A tyrosine on a β-strand sits at the centre of this site on ribosomal protein S8 from Blastocystis, with an isoleucine and lysines nearby. Facing it is a 66-residue minibinder that makes contact through two helices.

Target sequence: MLTLVSIINTINNAILAKKSKVIIFKFNNFSLNVLKILQELNVIESFIINSSFTSCKIYLYTTNFFFSKIVCITKPSKFIYYSKNDLIKLRSLDLFNDYILSIDNYKNKAIVTIDEAIRLNKGGLLLLKIIRNV

Starting binder: HHHGGDSPEERERKKIIRAMIKIVDKMIDAVSQMLQNPNLSEEERKKLAIIHFILIQIDMTLEQML

This is the structural model for those sequences.
Amino acid sequence: MLTLVSIINTINNAILAKKSKVIIFKFNNFSLNVLKILQELNVIESFIINSSFTSCKIYLYTTNFFFSKIVCITKPSKFIYYSKNDLIKLRSLDLFNDYILSIDNYKNKAIVTIDEAIRLNKGGLLLLKIIRNV
Amino acid sequence: HHHGGDSPEERERKKIIRAMIKIVDKMIDAVSQMLQNPNLSEEERKKLAIIHFILIQIDMTLEQML
């Protein structure tokens, strides 16, 4: 969890500074799966891990008219589980922003968007809110 | 195939690759700054976006060679 929070802060600061890319040196499978979803949501353009697995380079969009920041909802001291019904209610009240969750999916935890979690009829741990620009 | 440190030849190869990455990173930064200009024509924006994408692909390939 601390690793994810550090990465998100780095991305937020880089976006504010209008940087084209950042390099991170501490990451794990959980945080890399979050980066995959961030790429799918067009929050980051792409990322790559070097062949020695010692660094991860994150490429940012040059203009970001549709996104302002990433909010970490979960904290090391506060993990909030949202049921499927809680997610449906949350989505009905917030149609513009995106949310990223960790759900239990058979063998493993999966990192999904709120829309995917609702489609799968699953609740989970709410991780991130993606604040879109309107 | 080593689990430990790099040979002298591998260290030299990586030094060259890191130098290429530094050059490509500077090119990405320059193109990114050009793309932030709101007065670009649509044609200029499209050309710069293609260059930006190509530079990112080169950079990602070089990172995978380290």

Every structure and outcome described here is a computer prediction, not a measurement. The central tyrosine is target Y59, and mutations always refer to the binder. Each variant is built on and compared with the current lead, which is initially the starting design.

## Variant 1: I56A

Binder I56, on helix 2, rests against target Y59. With alanine there, computed binding drops sharply, and the model cannot place the binder reliably. A lone methyl group probably covers too little of the aromatic ring, giving up the nonpolar contact that isoleucine supplies.

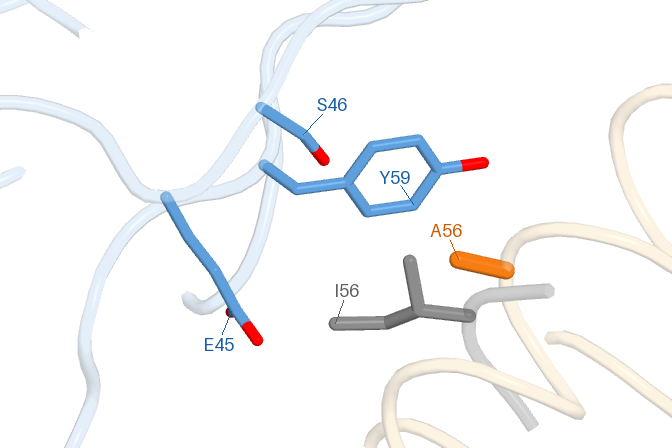
I56A near target E45, S46 and Y59, with the old side chain in gray, the new one in orange and target residues in blue. Each close-up shows one of several predicted models, with close polar atoms joined by dashes; the text goes by what most predictions agree on, which may be fewer bonds.

## Variant 2: M60E

One helical turn along, binder M60 lies across target S46, I48 and Y59. Glutamate is predicted to be strongly deleterious and yields no dependable complex. Burying a carboxylate on this largely nonpolar patch would likely strip away its water without offering a compensating charge.

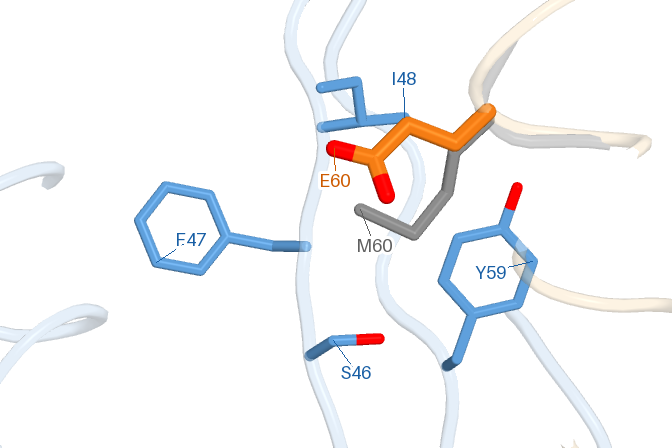
M60E, overlaid on the current lead's pose, with target S46, F47, I48 and Y59.

## Variant 3: D25R and L35G

On helix 1, binder D25 forms a salt bridge with target K57, and touches target K21 while hydrogen-bonding to it through its own backbone. Binder L35 leans on target T62. The pair of mutations underperforms badly in silico, leaving the binding mode uncertain. Arginine may repel the lysines, while glycine removes a contact and could loosen the helix. Either might be responsible.

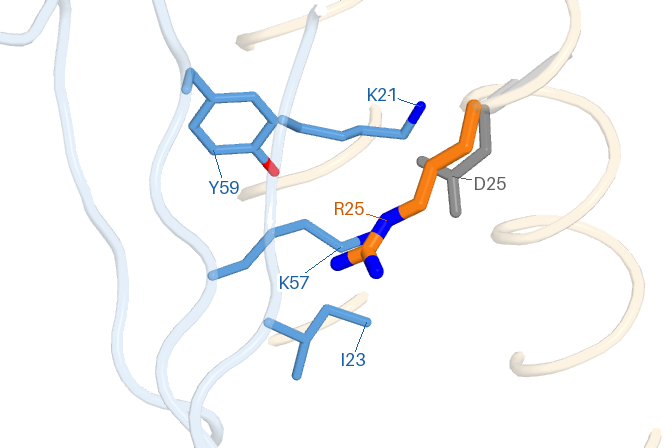
D25R, overlaid on the current lead's pose, with target K21, I23, K57 and Y59.

## Variant 4: Q64E

Near the end of helix 2, binder Q64 touches target I48 and hydrogen-bonds to the backbone of target I49, while its own backbone bonds to target S51. The modelled interface deteriorates with glutamate, and no clear pose emerges. Glutamate has a similar shape but lacks the amide NH₂, so the loss of a hydrogen-bond donor is a plausible cause.

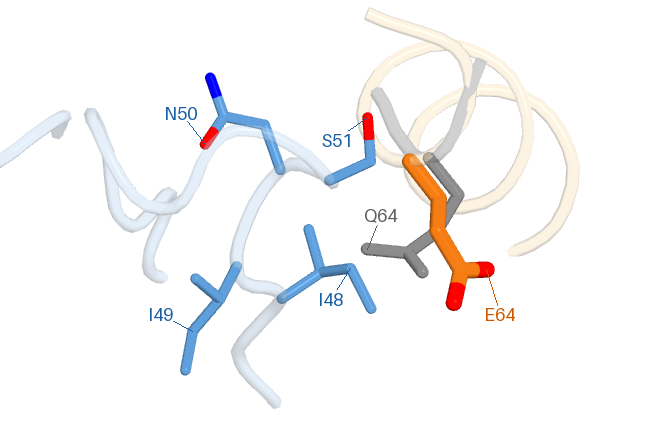
Q64E beside target I48, I49, N50 and S51.

## Variant 5: M60Y

Tyrosine replaces the binder methionine that spans target S46, I48 and Y59. By the model, this variant is much less likely to bind, and its placement is unresolved. Nonpolar surface alone seems insufficient here: a rigid ring may not fit where a flexible methionine can settle between side chains.

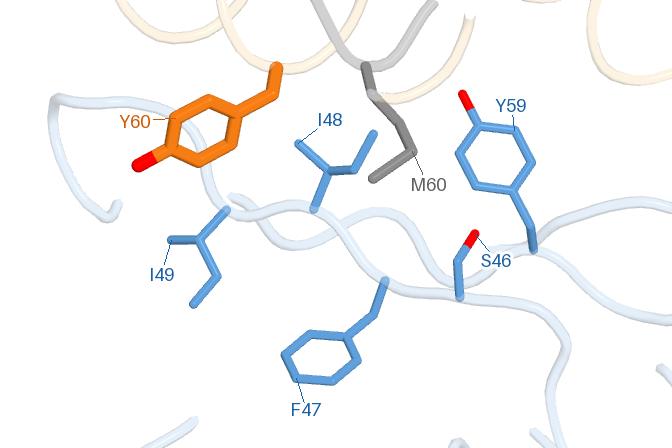
M60Y among target S46, F47, I48, I49 and Y59.

## Variant 6: S32H and M60V

Binder S32, on helix 1, only grazes target S20 and T62, whereas binder M60 sits against target S46, I48 and Y59. Computed binding goes down, with no trustworthy arrangement to inspect. Valine may be too short for the patch, or histidine too large for the gap; the two effects cannot be separated.

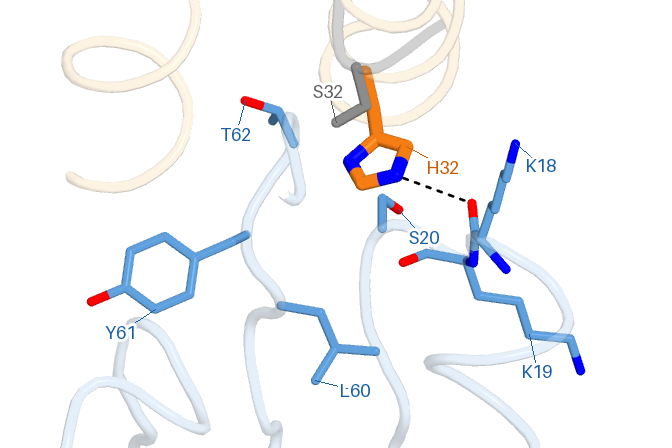
S32H near target K18, K19, S20, L60, Y61 and T62.

## Variant 7: E63D

Binder E63, on helix 2, runs alongside target I48 and K57 and forms a salt bridge with the lysine. Shortening it to aspartate is predicted to be highly deleterious, and the model settles on no convincing complex. Since the charge is preserved, reach and nonpolar contact may matter more, though aspartate's weaker preference for helices could contribute.

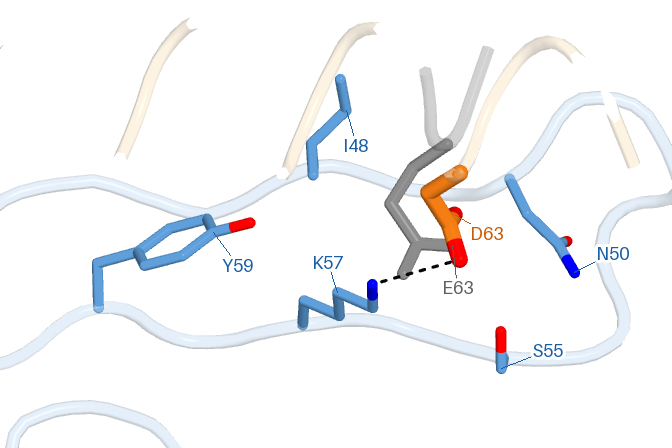
E63D with target I48, N50, S55, K57 and Y59.

## Variant 8: D29W

On helix 1, binder D29 hydrogen-bonds to target S20 and pairs with the charge of target K21. Tryptophan underperforms by a wide margin in silico, giving no reliable pose. It removes the negative charge and puts a bulky ring into a polar spot, and both probably hurt.

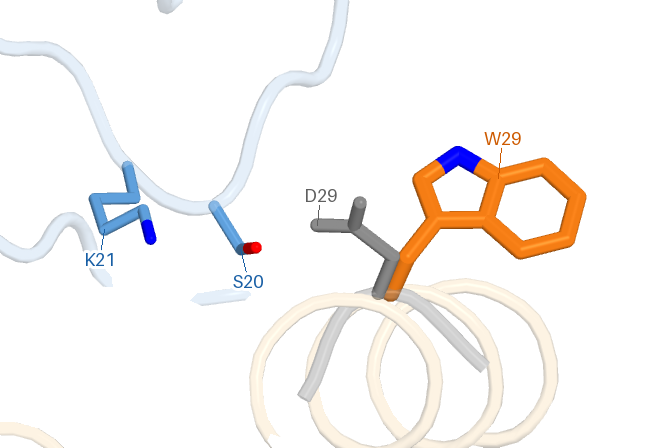
D29W next to target S20 and K21.

## Variant 9: D25N and D59P

Binder D25 and D59 both form salt bridges with target K57. D25 also contacts target K21, while D59, on helix 2, touches and hydrogen-bonds to target Y59. The modelled interface deteriorates severely, and the binder's position becomes doubtful. Both acids are gone and proline is likely to distort the helix, so neither mutation can be singled out.

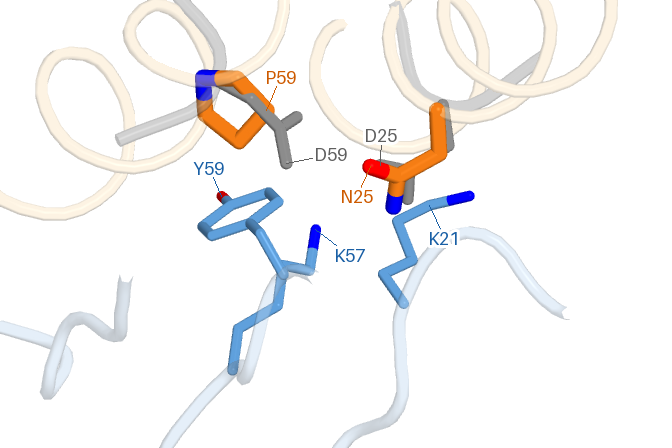
D25N and D59P, overlaid on the current lead's pose, with target K21, K57 and Y59.

## Variant 10: H52R

Binder H52, on helix 2, rests against target T62. With arginine, computed binding rises sharply, and this variant becomes the current lead. R52 keeps the threonine contact and adds a salt bridge with target E45 and a hydrogen bond to the backbone of target L60. Its length and positive charge apparently engage partners that histidine leaves unused.

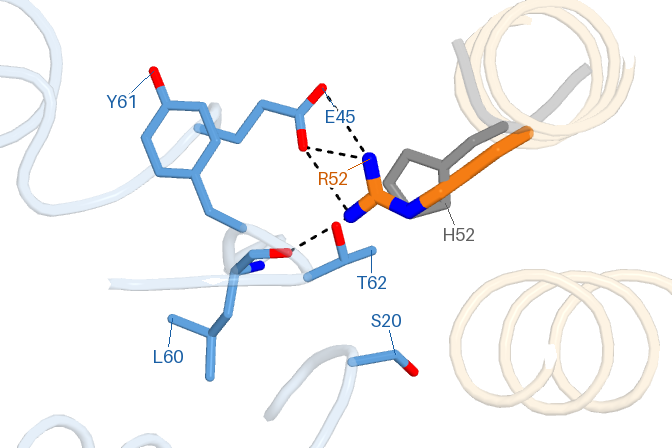
H52R with target S20, E45, L60, Y61 and T62.

## Variant 11: D25Q and D29M

These mutations replace two acids on binder helix 1: D25, which pairs with target K57, and D29, which pairs with target K21 and bonds to target S20. The variant is far less likely to bind, by the model, and lacks a credible pose. Losing charge complementarity with the lysines is a reasonable explanation, although each mutation's share is unknown.

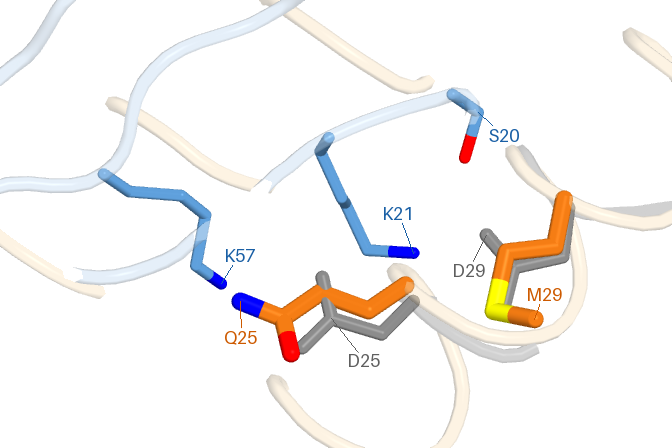
D25Q and D29M, overlaid on the current lead's pose, with target S20, K21 and K57.

## Variant 12: R52W and E63K

Binder R52 engages target E45, L60 and T62. In the current lead, binder E63 contacts target I48 and K57 and shares a backbone hydrogen bond with target S51. Together the mutations are predicted to be very deleterious, and the complex is poorly defined. Tryptophan cannot form the salt bridge with target E45, and lysine may repel target K57; either could account for the loss.

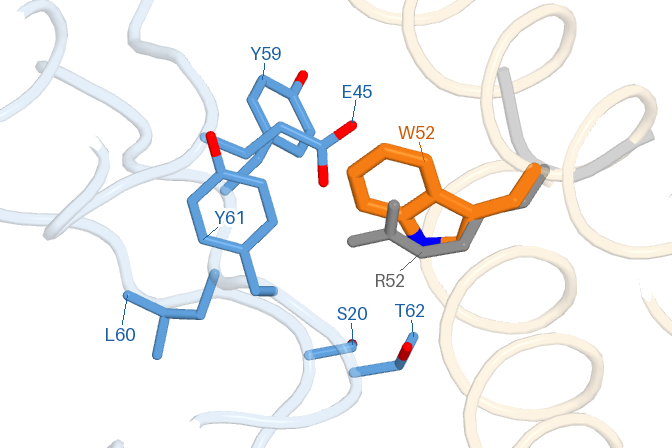
R52W, overlaid on the current lead's pose, with target S20, E45, Y59, L60, Y61 and T62.

## Variant 13: Q36Y

Binder Q36, on helix 1, touches target K18 and hydrogen-bonds to its backbone. Tyrosine is predicted to be neutral, so the current lead stays. Y36 lies against target K18 and T62 and bonds to the T62 backbone instead. Trading one hydrogen bond for another may explain why little changes.

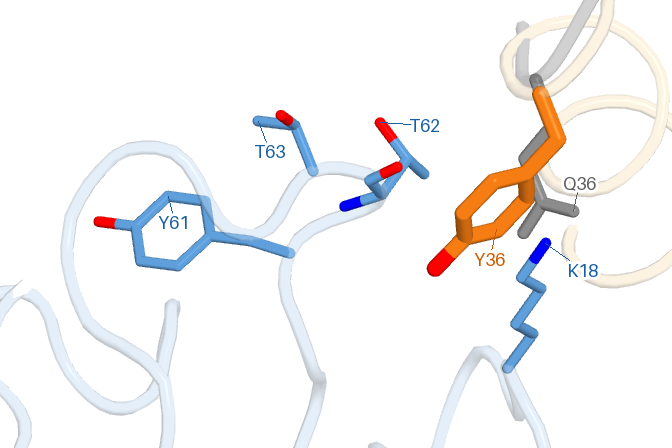
Q36Y near target K18, Y61, T62 and T63.

## Variant 14: Q36Y and R52Y

Tyrosines replace binder Q36, which contacts target K18, and binder R52, which contacts target E45, L60 and T62. This combination underperforms in silico. Y36 behaves as before, while Y52 touches target S20 and T62 and bonds to the backbones of target S20 and L60. Because Q36Y alone is neutral, R52Y is the likely cause: its new contacts seem not to repay the lost salt bridge with target E45.

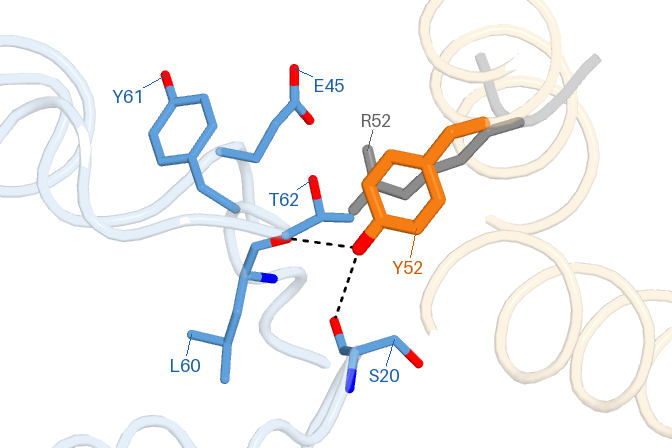
R52Y with target S20, E45, L60, Y61 and T62.

## Variant 15: D29N

Binder D29, the partner of target S20 and K21, becomes its uncharged amide counterpart. Computed binding falls steeply. N29 still hydrogen-bonds to both residues, but the salt bridge disappears, as does the bond from the backbone of binder D25 to target K21. With size nearly unchanged, this suggests that the charge itself matters, which also fits D29W.

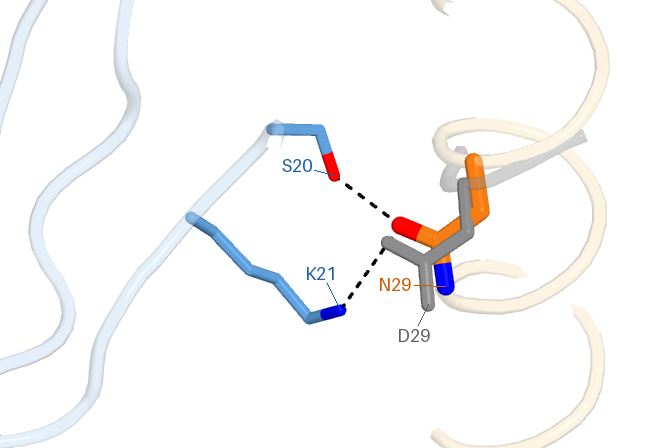
D29N beside target S20 and K21.

## Variant 16: Q36Y and E63M

Binder Q36 contacts target K18, and binder E63 lies along target I48 and K57, pairing with the lysine's charge. The modelled interface improves, and both mutations enter the current lead. Y36 again meets target K18 and T62. M63 nestles against target I48, N50 and K57, giving up the salt bridge and the backbone bond with target S51.

Since Q36Y alone is neutral, the gain probably comes from E63M. As with E63D, length and nonpolar contact appear more important than charge, perhaps because binder D25 and D59 already pair with target K57.

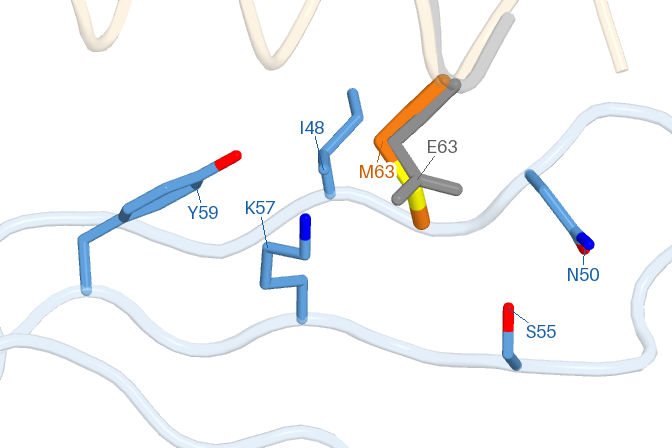
E63M with target I48, N50, S55, K57 and Y59.

## Variant 17: L66V

Binder L66, the C-terminal residue just beyond helix 2, hydrogen-bonds to target S51 through its backbone. The valine variant outperforms the current lead in silico and replaces it. The V66 backbone bonds to target S51 and S52, and binder M63 gains a backbone bond with target S51. The smaller side chain may let the tail settle against this loop, though the contacts do not show how.

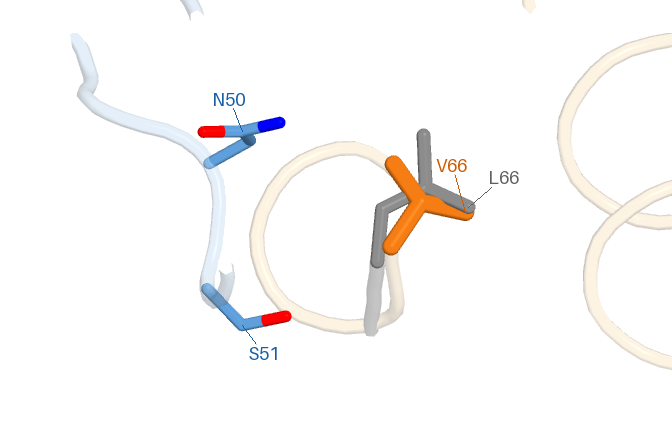
L66V near target N50 and S51.

## Variant 18: R52E

Glutamate reverses the charge of binder R52, which pairs with target E45, bonds to the target L60 backbone and touches target T62. By the model, binding becomes far less likely, with no dependable pose, so arginine stays. Repulsion from target E45 is the probable reason, consistent with arginine's advantage over histidine and tyrosine.

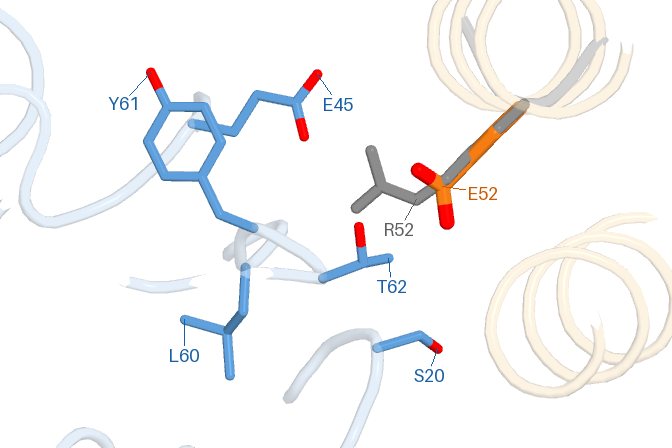
R52E, overlaid on the current lead's pose, with target S20, E45, L60, Y61 and T62.

## What the target asks of a binder

The best design overall is variant 17, carrying Q36Y, H52R, E63M and L66V. Its interface is confidently modelled, and its predicted binding is far better than that of the starting design.

Final binder: HHHGGDSPEERERKKIIRAMIKIVDKMIDAVSQMLYNPNLSEEERKKLAIIRFILIQIDMTLMQMV

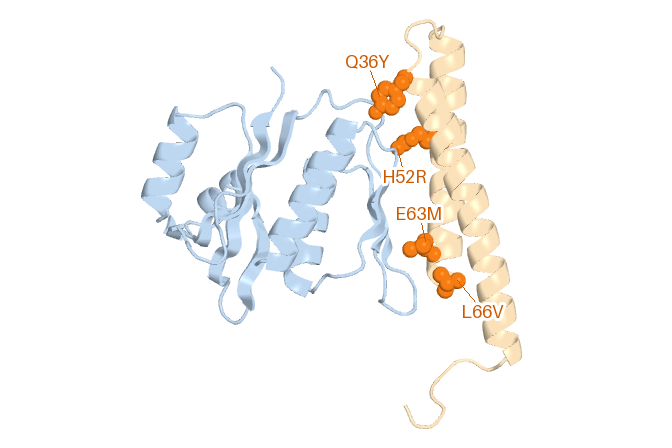
The whole final complex, with the target in pale blue, the binder in pale orange and side chains that differ from the start as orange spheres.

The predictions favor a nonpolar core over target I48 and Y59, supplied by isoleucine at binder position 56 and long, flexible methionines at 60 and 63. Around it they favor matched charges: arginine at binder position 52 for target E45, and aspartate at 29 for target K21. The binder's aspartates at 25 and 59 pair with target K57 and seem worth keeping, although neither is mutated alone.

At the edges of the interface, the model prefers glutamine to glutamate at binder position 64 and valine to leucine at 66, and accepts either glutamine or tyrosine at 36. It disfavors shortening binder residues 56 or 63, placing an acid or an aromatic ring at 60, and removing the charge at 29 or 52, even when the replacement still makes hydrogen bonds.